Student: The target is bS6, a protein of the small ribosomal subunit, from the PVC group of bacteria. The site is a face and edge of its sheet, with neighbouring loops and a helix.

Target: MKALYEGLFIFPETLSEEDLDQAIDAVKTELEKLEGSLESSTRLGKRSFARPMKKKKAGIYAIIMFRMDGLKIPAFKHRLKLATNVFRAQFVKKEESEIAQEA

Starting minibinder, 81 residues: NRERDLFIRLFREYLKEQGVLATEANIEGAADIFMRSEDPAFPDFDDSELGFPPSWSEADKLQFKVAYILFTGEFLDLLAQ

Here is the predicted structure of the unmutated complex.
């Protein structure tokens, strides 16, 4: 059974707009390989990390709403980790939309 | 648990420093998600696990969730040293 997920994705700040387009398309492709689908993407732009560290201080944020069988989330994480253009990602299952969509 | 308590204390300070709206329930829920995650850099959880008050807008909830992924990334980097 597919659920609706709110994905918060962080990409390297160094990506051009063309590289970012390709990175989001790669996420869509990985979703489709797992029989999921990208429902929407919203770019939030570049944001600084709040705490300076020896590592990166900013990233490019996007919200990707997608549908996927929840049992496939671990496989999706694995595929994303192999992609060099996703720095971090957070997947939040949305409860009400999942129930409504099944009907 | 000493690691859970440390997470809570540092995250609370982080949220205050960043001016991010939070409750103690949100912070405790975030700590529990962190402690159970096999890969905290790529967490997954139900929206309800963070215990957001019903009065919060989606923007308030999103601001907290953004703070969470940023804090956990920095926390993990700090621990890896």
């Amino acid at each position: 059974m597919k659920a609706l997920y709110e994905g918060l994705f962080i990409f390297p700040e160094t990506l051009s707009e063309e590289d970012l387009d390709q990175a989001i398309d790669a996420v869509k492709t990985e979703l489709e390989k797992l029989e999921g689908s990208l429902e929407s993407s919203t770019r939030l732009g570049k944001r600084s990390f709040a705490r300076p560290m020896k590592k990166k201080k900013a990233g490019i944020y996007a919200i990707i709403m997608f549908r996927m069988d929840g049992l496939k989330i671990p496989a999706f994480k694995h595929r994303l980790k192999l992609a060099t253009n996703v720095f971090r990602a957070q997947f939040v299952k949305k409860e009400e939309s999942e129930i409504a969509q099944e009907a | 648990n000493r690691e859970r308590d440390l997470f809570i204390r540092l995250f609370r300070e982080y949220l205050k420093e960043q001016g991010v709206l939070a409750t103690e329930a949100n912070i405790e829920g975030a700590a529990d998600i962190f402690m159970r995650s096999e890969d905290p850099a790529f967490p997954d959880f139900d929206d309800s696990e963070l215990g957001f008050p019903p009065s919060w807008s989606e923007a308030d909830k999103l601001q907290f969730k953004v703070a969470y992924i940023l804090f956990t990334g920095e926390f993990l980097d700090l621990l890896a040293q």

How do they meet?

Tutor: Every structure and binding effect here comes from computation rather than experiment. Binder residues 43 to 47 pair backbone to backbone with target Phe91 and Lys93. The binder's third helix covers target Leu8, Ile10, Tyr61 and Ile63, with salt bridges around that patch.

Student: Does p.Val66Ile + p.Tyr68Leu make it bind better?

Tutor: Yes, predicted binding goes up, so this becomes the incumbent, the best design so far and the base for further substitutions. In the third helix, Ile66 keeps valine's contact with target Leu8, while position 68 still only grazes target Gln90. Binder Phe42 gains packing on target Phe87, and binder Glu74 a hydrogen bond to target Ala50's backbone. Isoleucine may fill the space better, but neither substitution can be credited alone.

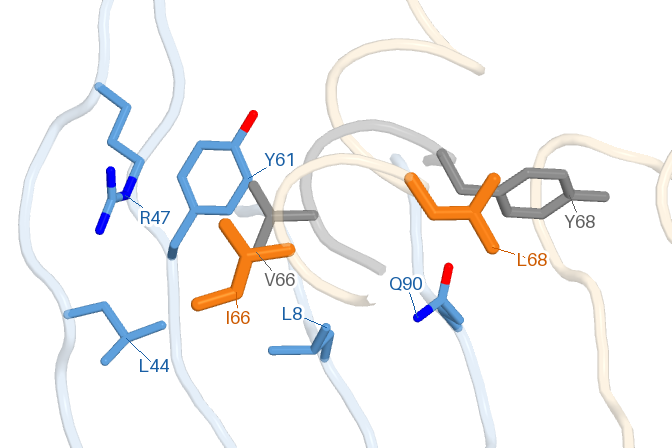
Substitutions p.Val66Ile + p.Tyr68Leu, with old side chains gray, new ones orange, and target residues including Leu8 and Gln90 blue. Throughout, dashed lines are the polar contacts of just the one model drawn; the text follows the consensus of the predictions, so the two can differ.

Student: Would swapping the incumbent for p.Leu62Pro improve things?

Tutor: No, a large predicted setback. Leu62 rests against target Ile63, whereas the proline variant has no reliable bound arrangement. Proline lacks a backbone amide hydrogen and probably disrupts the third helix.

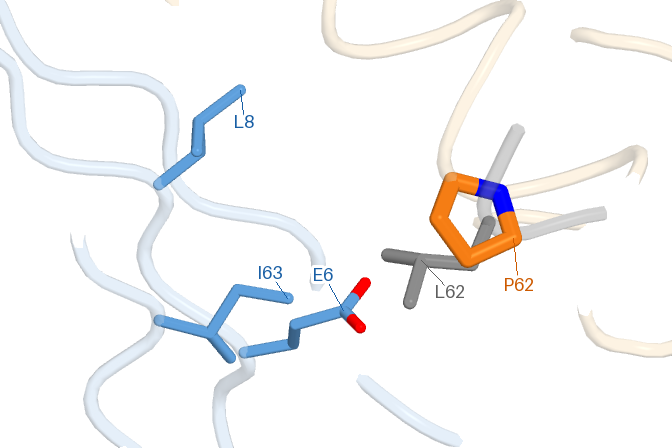
Substitution p.Leu62Pro with target Glu6, Leu8 and Ile63.

Student: True or false: p.Asp44Leu would favor binding.

Tutor: False; it is predicted to disfavor binding. On the binder's strand, Asp44 forms a salt bridge with target Lys77. Leucine keeps the packing on target Ile73 and Phe91 and adds Tyr5, but loses Lys77. Hydrophobic contact apparently cannot replace that charge pair.

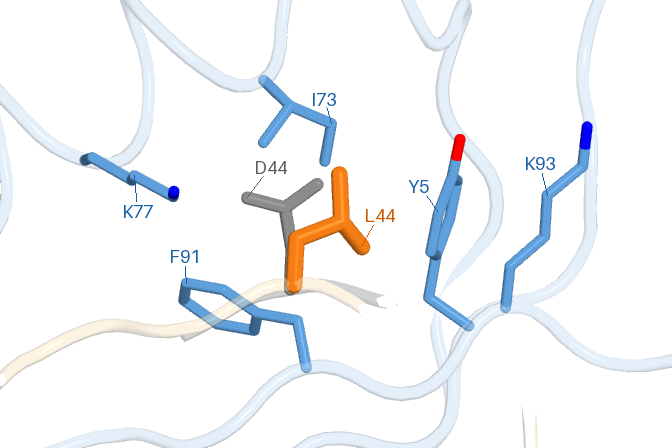
Substitution p.Asp44Leu with target Tyr5, Ile73, Lys77 and Phe91.

Student: Is p.Leu62Lys + p.Gly73Gln predicted to bind more strongly?

Tutor: No, it appears to bind more weakly. In the third helix, Lys62 retains target Ile63 and adds a salt bridge to Glu6. Gln73 touches target Phe49 and hydrogen-bonds to Arg88, which glycine only brushes. However, binder Ile69 loses target Gln90, and binder Glu74 loses its bond to target Ala50. The helix may sit less well, though this step cannot assign blame.

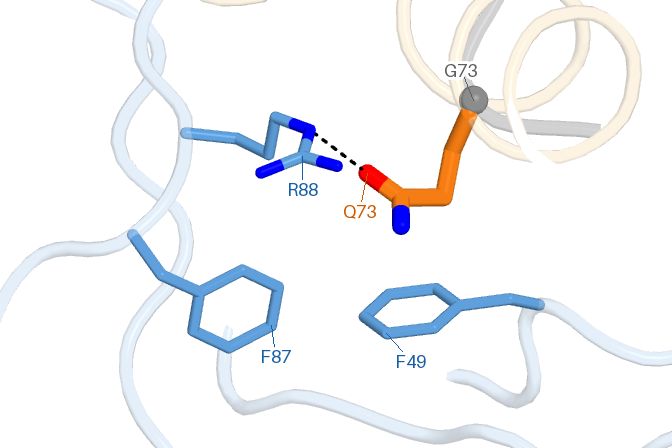
Substitution p.Gly73Gln with target Phe49, Phe87 and Arg88.

Student: What is the expected outcome of p.Ile66Arg?

Tutor: Likely comparable to the incumbent. Arginine still packs against target Leu8, despite approaching the like charge of target Arg47. Its long hydrocarbon stem probably stands in for isoleucine.

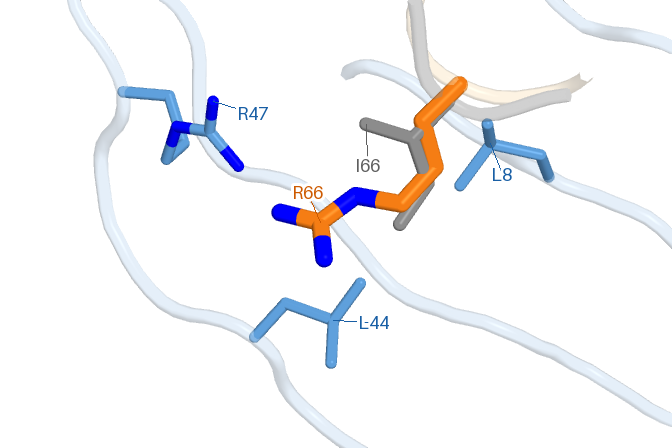
Substitution p.Ile66Arg with target Leu8, Leu44 and Arg47.

Student: Does p.Pro43Ala help?

Tutor: No, predicted binding stays about the same. In the loop before the binder's strand, alanine gives up proline's packing on target Gln90, keeps the backbone bond to Phe91 and adds one to Ala89. The changes may cancel.

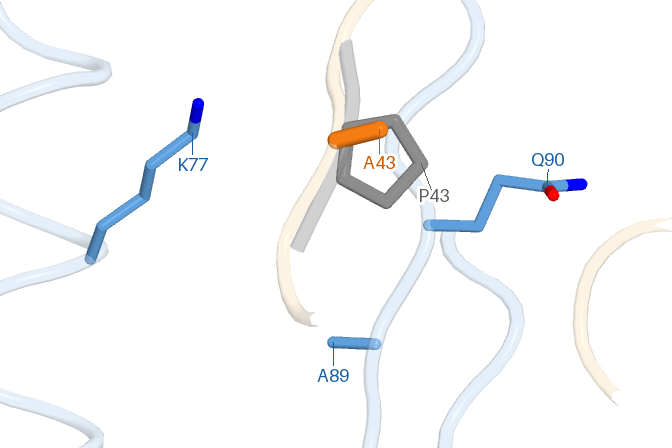
Substitution p.Pro43Ala with target Lys77, Ala89 and Gln90.

Student: Would switching to p.Leu70Asp be an improvement?

Tutor: Yes, a large predicted improvement, and it becomes the incumbent. Leu70, in the third helix, leans on target Tyr61. Aspartate keeps that contact and adds a hydrogen bond to it. Tyrosine offers a hydroxyl as well as a ring, so a polar partner plausibly suits it better, even though some contacts elsewhere disappear.

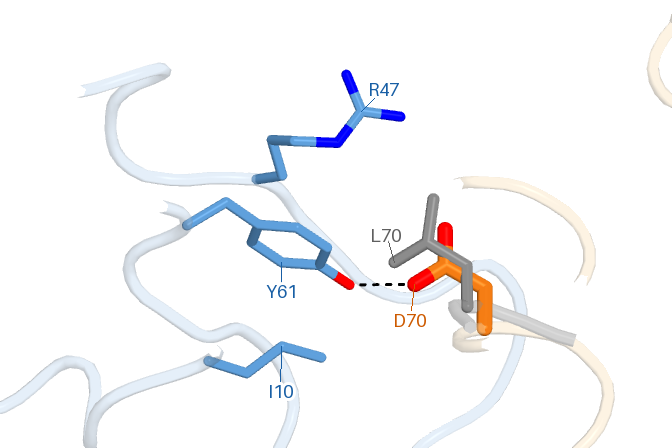
Substitution p.Leu70Asp with target Ile10, Arg47 and Tyr61.

Student: True or false: p.Asp77Thr would favor binding.

Tutor: False; modelled binding is essentially unaffected. Late in the third helix, Asp77 hydrogen-bonds to target Lys54's backbone, while threonine merely skims Met53 and Lys54. A new salt bridge from binder Glu74 to target Arg51 may compensate.

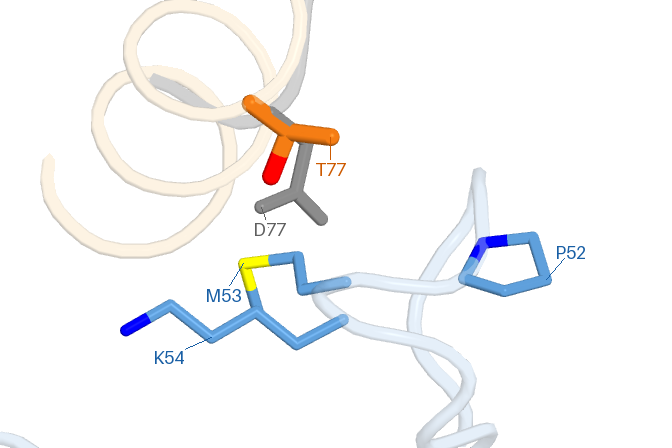
Substitution p.Asp77Thr with target Pro52, Met53 and Lys54.

Student: Is p.Ala41Tyr predicted to bind more strongly?

Tutor: No, it appears comparable. This loop alanine hardly reaches the target, whereas tyrosine lies against target Arg88 and makes a backbone bond with Ala89. Binder Asp77 loses its bond to target Lys54, perhaps offsetting the gain.

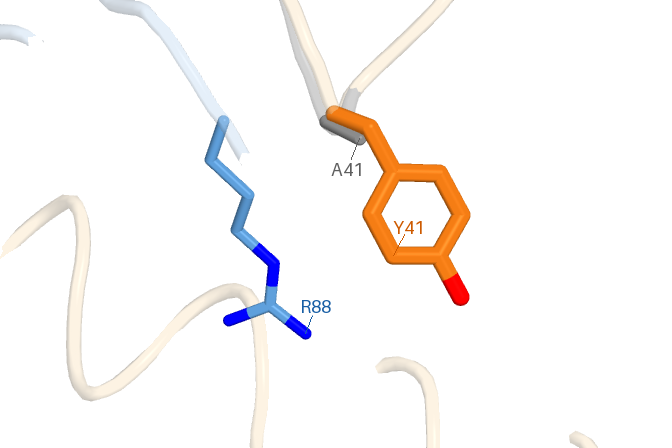
Substitution p.Ala41Tyr with target Arg88.

Student: What should I expect from p.Lys65Arg?

Tutor: Binding is likely comparable. Both third-helix residues form a salt bridge with target Glu6. Arginine adds hydrogen bonds to target Glu6 and Gln90 and packing that extends to Leu8 and Val92, but binder Asp46 and Ile69 lose packing on target Lys93 and Gln90, respectively. A busier side chain need not mean a better interface.

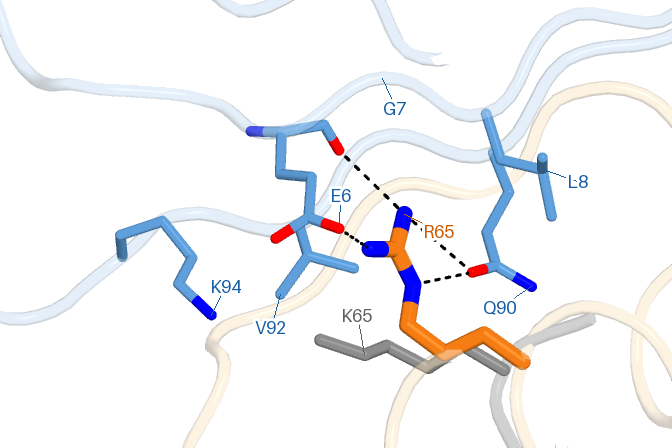
Substitution p.Lys65Arg with target Glu6, Leu8, Gln90 and Val92.

Student: Does p.Asp77Met make it bind better?

Tutor: No, computed binding stays about the same. Methionine loses the bond to target Lys54 and finds no lasting partner, while the binder's first helix gains contacts with target Ala50 and Arg51. As with threonine, that bond looks dispensable.

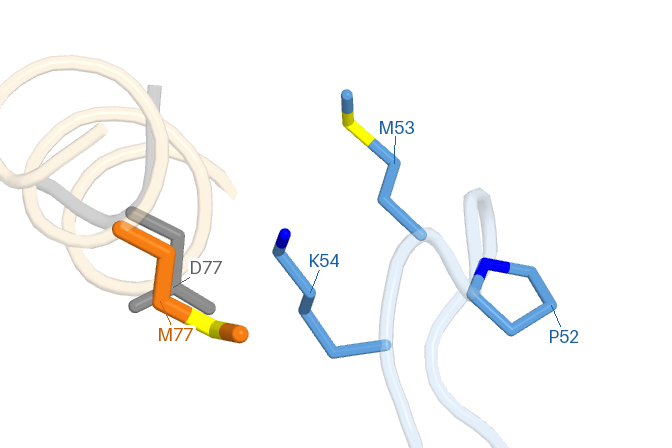
Substitution p.Asp77Met with target Pro52, Met53 and Lys54.

Student: Would replacing the incumbent with p.Phe42Glu improve it?

Tutor: No, a large predicted setback. From the binder's loop, Phe42 nestles against target Lys81, Arg88 and Ala89. Glutamate keeps the backbone bond to target Lys77 but packs only on that residue. Despite the positive charges nearby, this spot seems to need the ring's broad nonpolar surface.

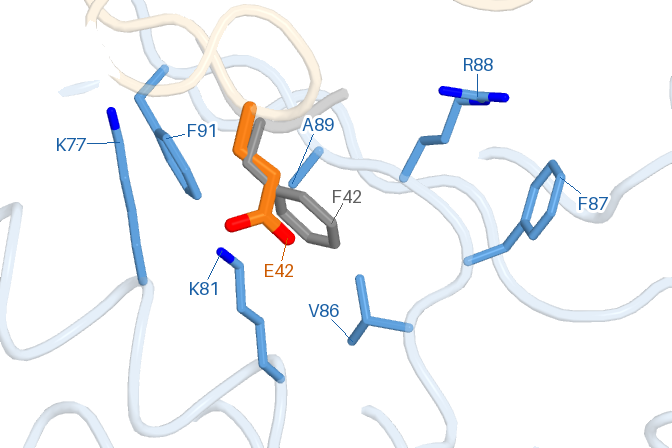
Substitution p.Phe42Glu with target Lys77, Lys81, Arg88 and Ala89.

Student: True or false: p.Pro43Ala would favor binding now that the binder carries Asp70.

Tutor: False; predicted binding is again about level. Alanine once more trades packing on target Gln90 for a backbone bond to Ala89. The backbone pairing with target Phe91 survives, which may explain the tolerance.

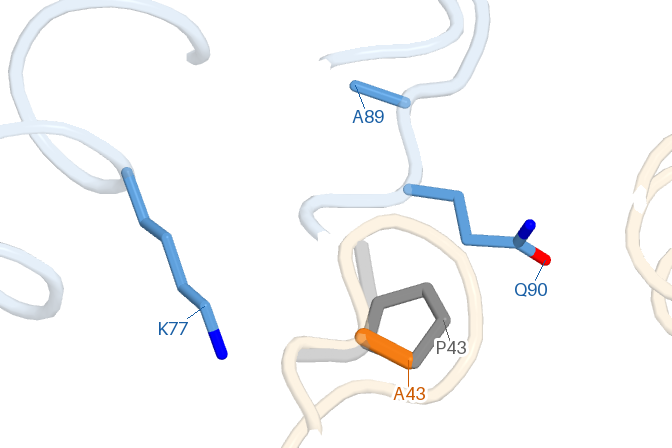
Substitution p.Pro43Ala with target Lys77, Ala89 and Gln90.

Student: Is p.Ser48Arg predicted to bind more tightly?

Tutor: No, it appears comparable. In the loop after the strand, serine scarcely meets target Glu95, while arginine packs against it and forms a salt bridge. Competition from water may limit the benefit, and binder Asp46 loses contact with target Lys93.

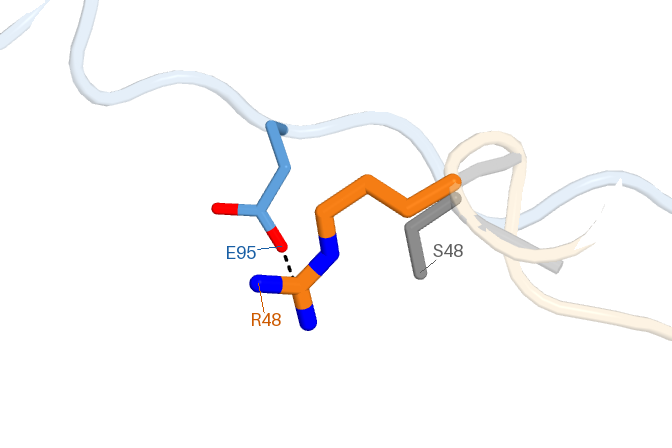
Substitution p.Ser48Arg with target Glu95.

Student: What is the expected outcome of p.Ile66Ala + p.Asp77His?

Tutor: Likely much impaired. Ala66 touches target Phe49 instead of Leu8, and His77 loses the bond to target Lys54, only grazing Lys57. Since position 77 tolerates other substitutions, I suspect the lost Leu8 packing, but this step does not isolate it.

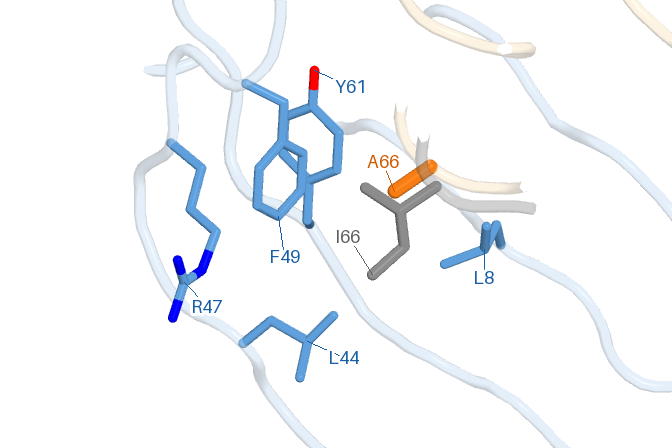
Substitution p.Ile66Ala with target Leu8, Phe49 and Tyr61.

Student: Does p.Ile69Leu strengthen binding?

Tutor: No, the prediction stays about the same. From the third helix, Ile69 contacts target Leu8, Ile10, Arg88, Ala89 and Gln90. Leucine, similarly hydrophobic, keeps all but Ala89 and adds a backbone hydrogen bond to Arg88.

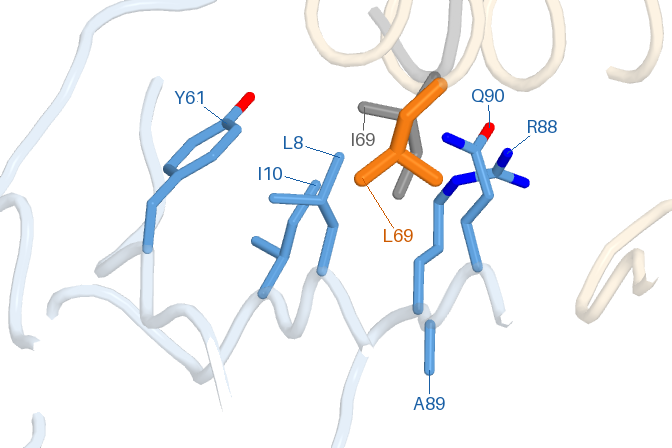
Substitution p.Ile69Leu with target Leu8, Ile10, Arg88 and Gln90.

Student: Would p.Ile69Phe improve on the incumbent?

Tutor: No, it is predicted to be a lateral change. The ring keeps isoleucine's partners, and the backbone bond to target Arg88 appears again. This patch seems to accept several hydrophobic shapes.

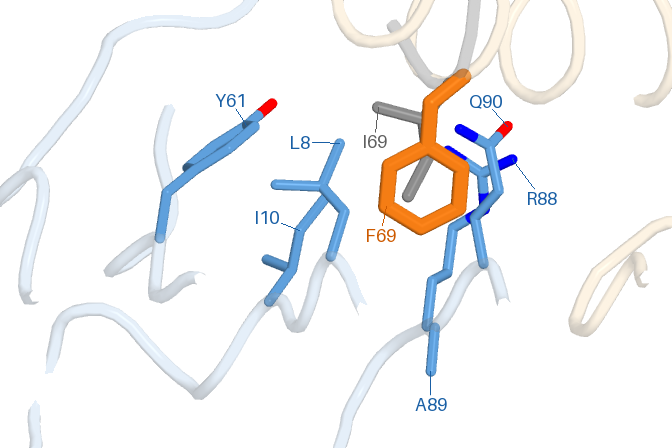
Substitution p.Ile69Phe with target Leu8, Ile10, Arg88 and Ala89.

Student: True or false: p.Leu68Glu would favor binding.

Tutor: False; it is predicted to disfavor binding strongly. Leu68 only brushes target Gln90, yet the glutamate variant cannot be placed on the target with confidence. The contacts do not explain this. Leucine, like the original tyrosine, may support the binder's own fold in a way a charged residue cannot.

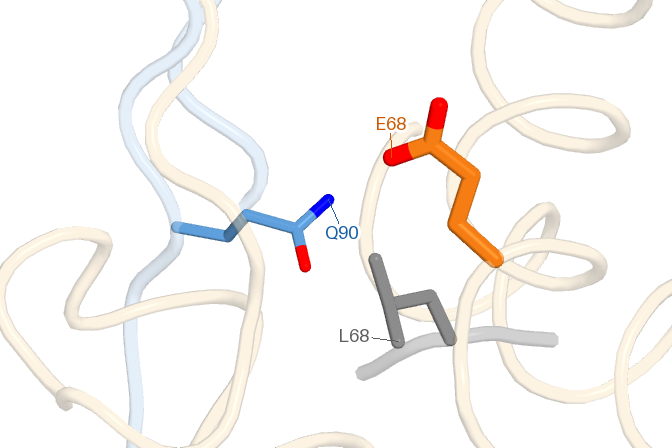
Substitution p.Leu68Glu, laid onto the earlier design's pose, with target Gln90.

Student: Is p.Leu76Glu predicted to bind more strongly?

Tutor: Yes, it appears stronger and becomes the incumbent. Leu76, in the third helix, makes only glancing contact with target Arg88, whereas glutamate forms a salt bridge with it. Binder Pro40 also gains a backbone bond to that arginine, and binder Phe42 adds packing on target Val86 and Phe91. Matching the charge may help settle the binder's loop.

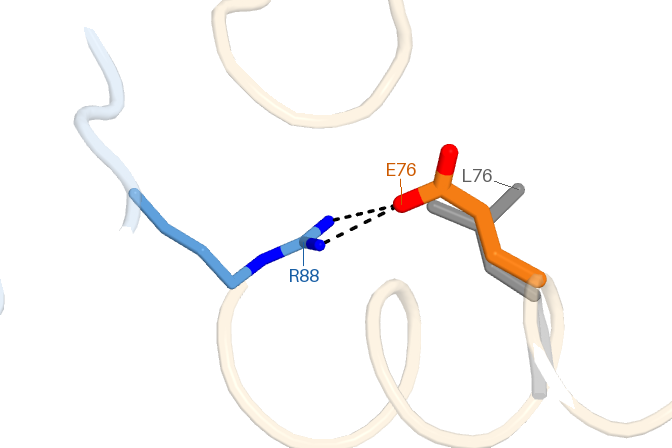
Substitution p.Leu76Glu with target Arg88.

Student: Which design is best overall?

Tutor: The one carrying p.Val66Ile + p.Tyr68Leu + p.Leu70Asp + p.Leu76Glu. It is predicted to bind far better than the start, with a confidently modelled interface.

Final sequence: NRERDLFIRLFREYLKEQGVLATEANIEGAADIFMRSEDPAFPDFDDSELGFPPSWSEADKLQFKIALIDFTGEFEDLLAQ

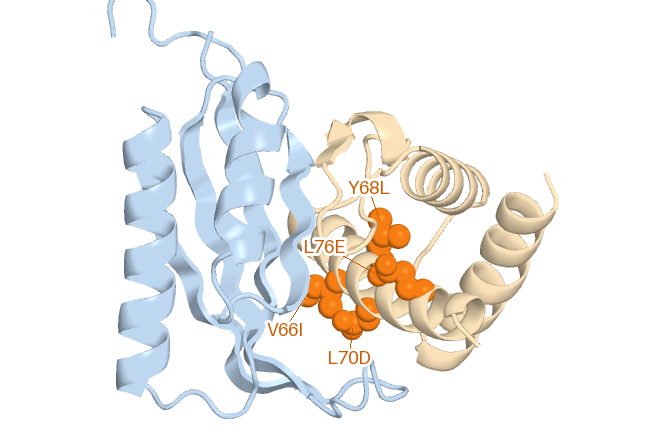
The final complex, target pale blue and binder pale orange, with side chains that differ from the start as orange spheres.

Student: So what does this target want from a binder?

Tutor: The predictions favor a strand paired with target Phe91 and Lys93, with an aromatic ring at binder position 42 and an aspartate at 44 facing target Lys77. Along the binder's helix, they favor leucine at 62 against target Ile63, enough hydrocarbon at 66 to reach target Leu8, and hydrophobic residues at 68 and 69. Acidic side chains do well at binder positions 70 and 76, where they meet target Tyr61 and Arg88.

Binder positions 41, 43, 48, 65 and 77 accept the single substitutions tried without clear gain. The predictions argue against proline at 62, glutamate at 42 or 68, leucine at 44 and, less certainly, alanine at 66 or lysine at 62 combined with glutamine at 73.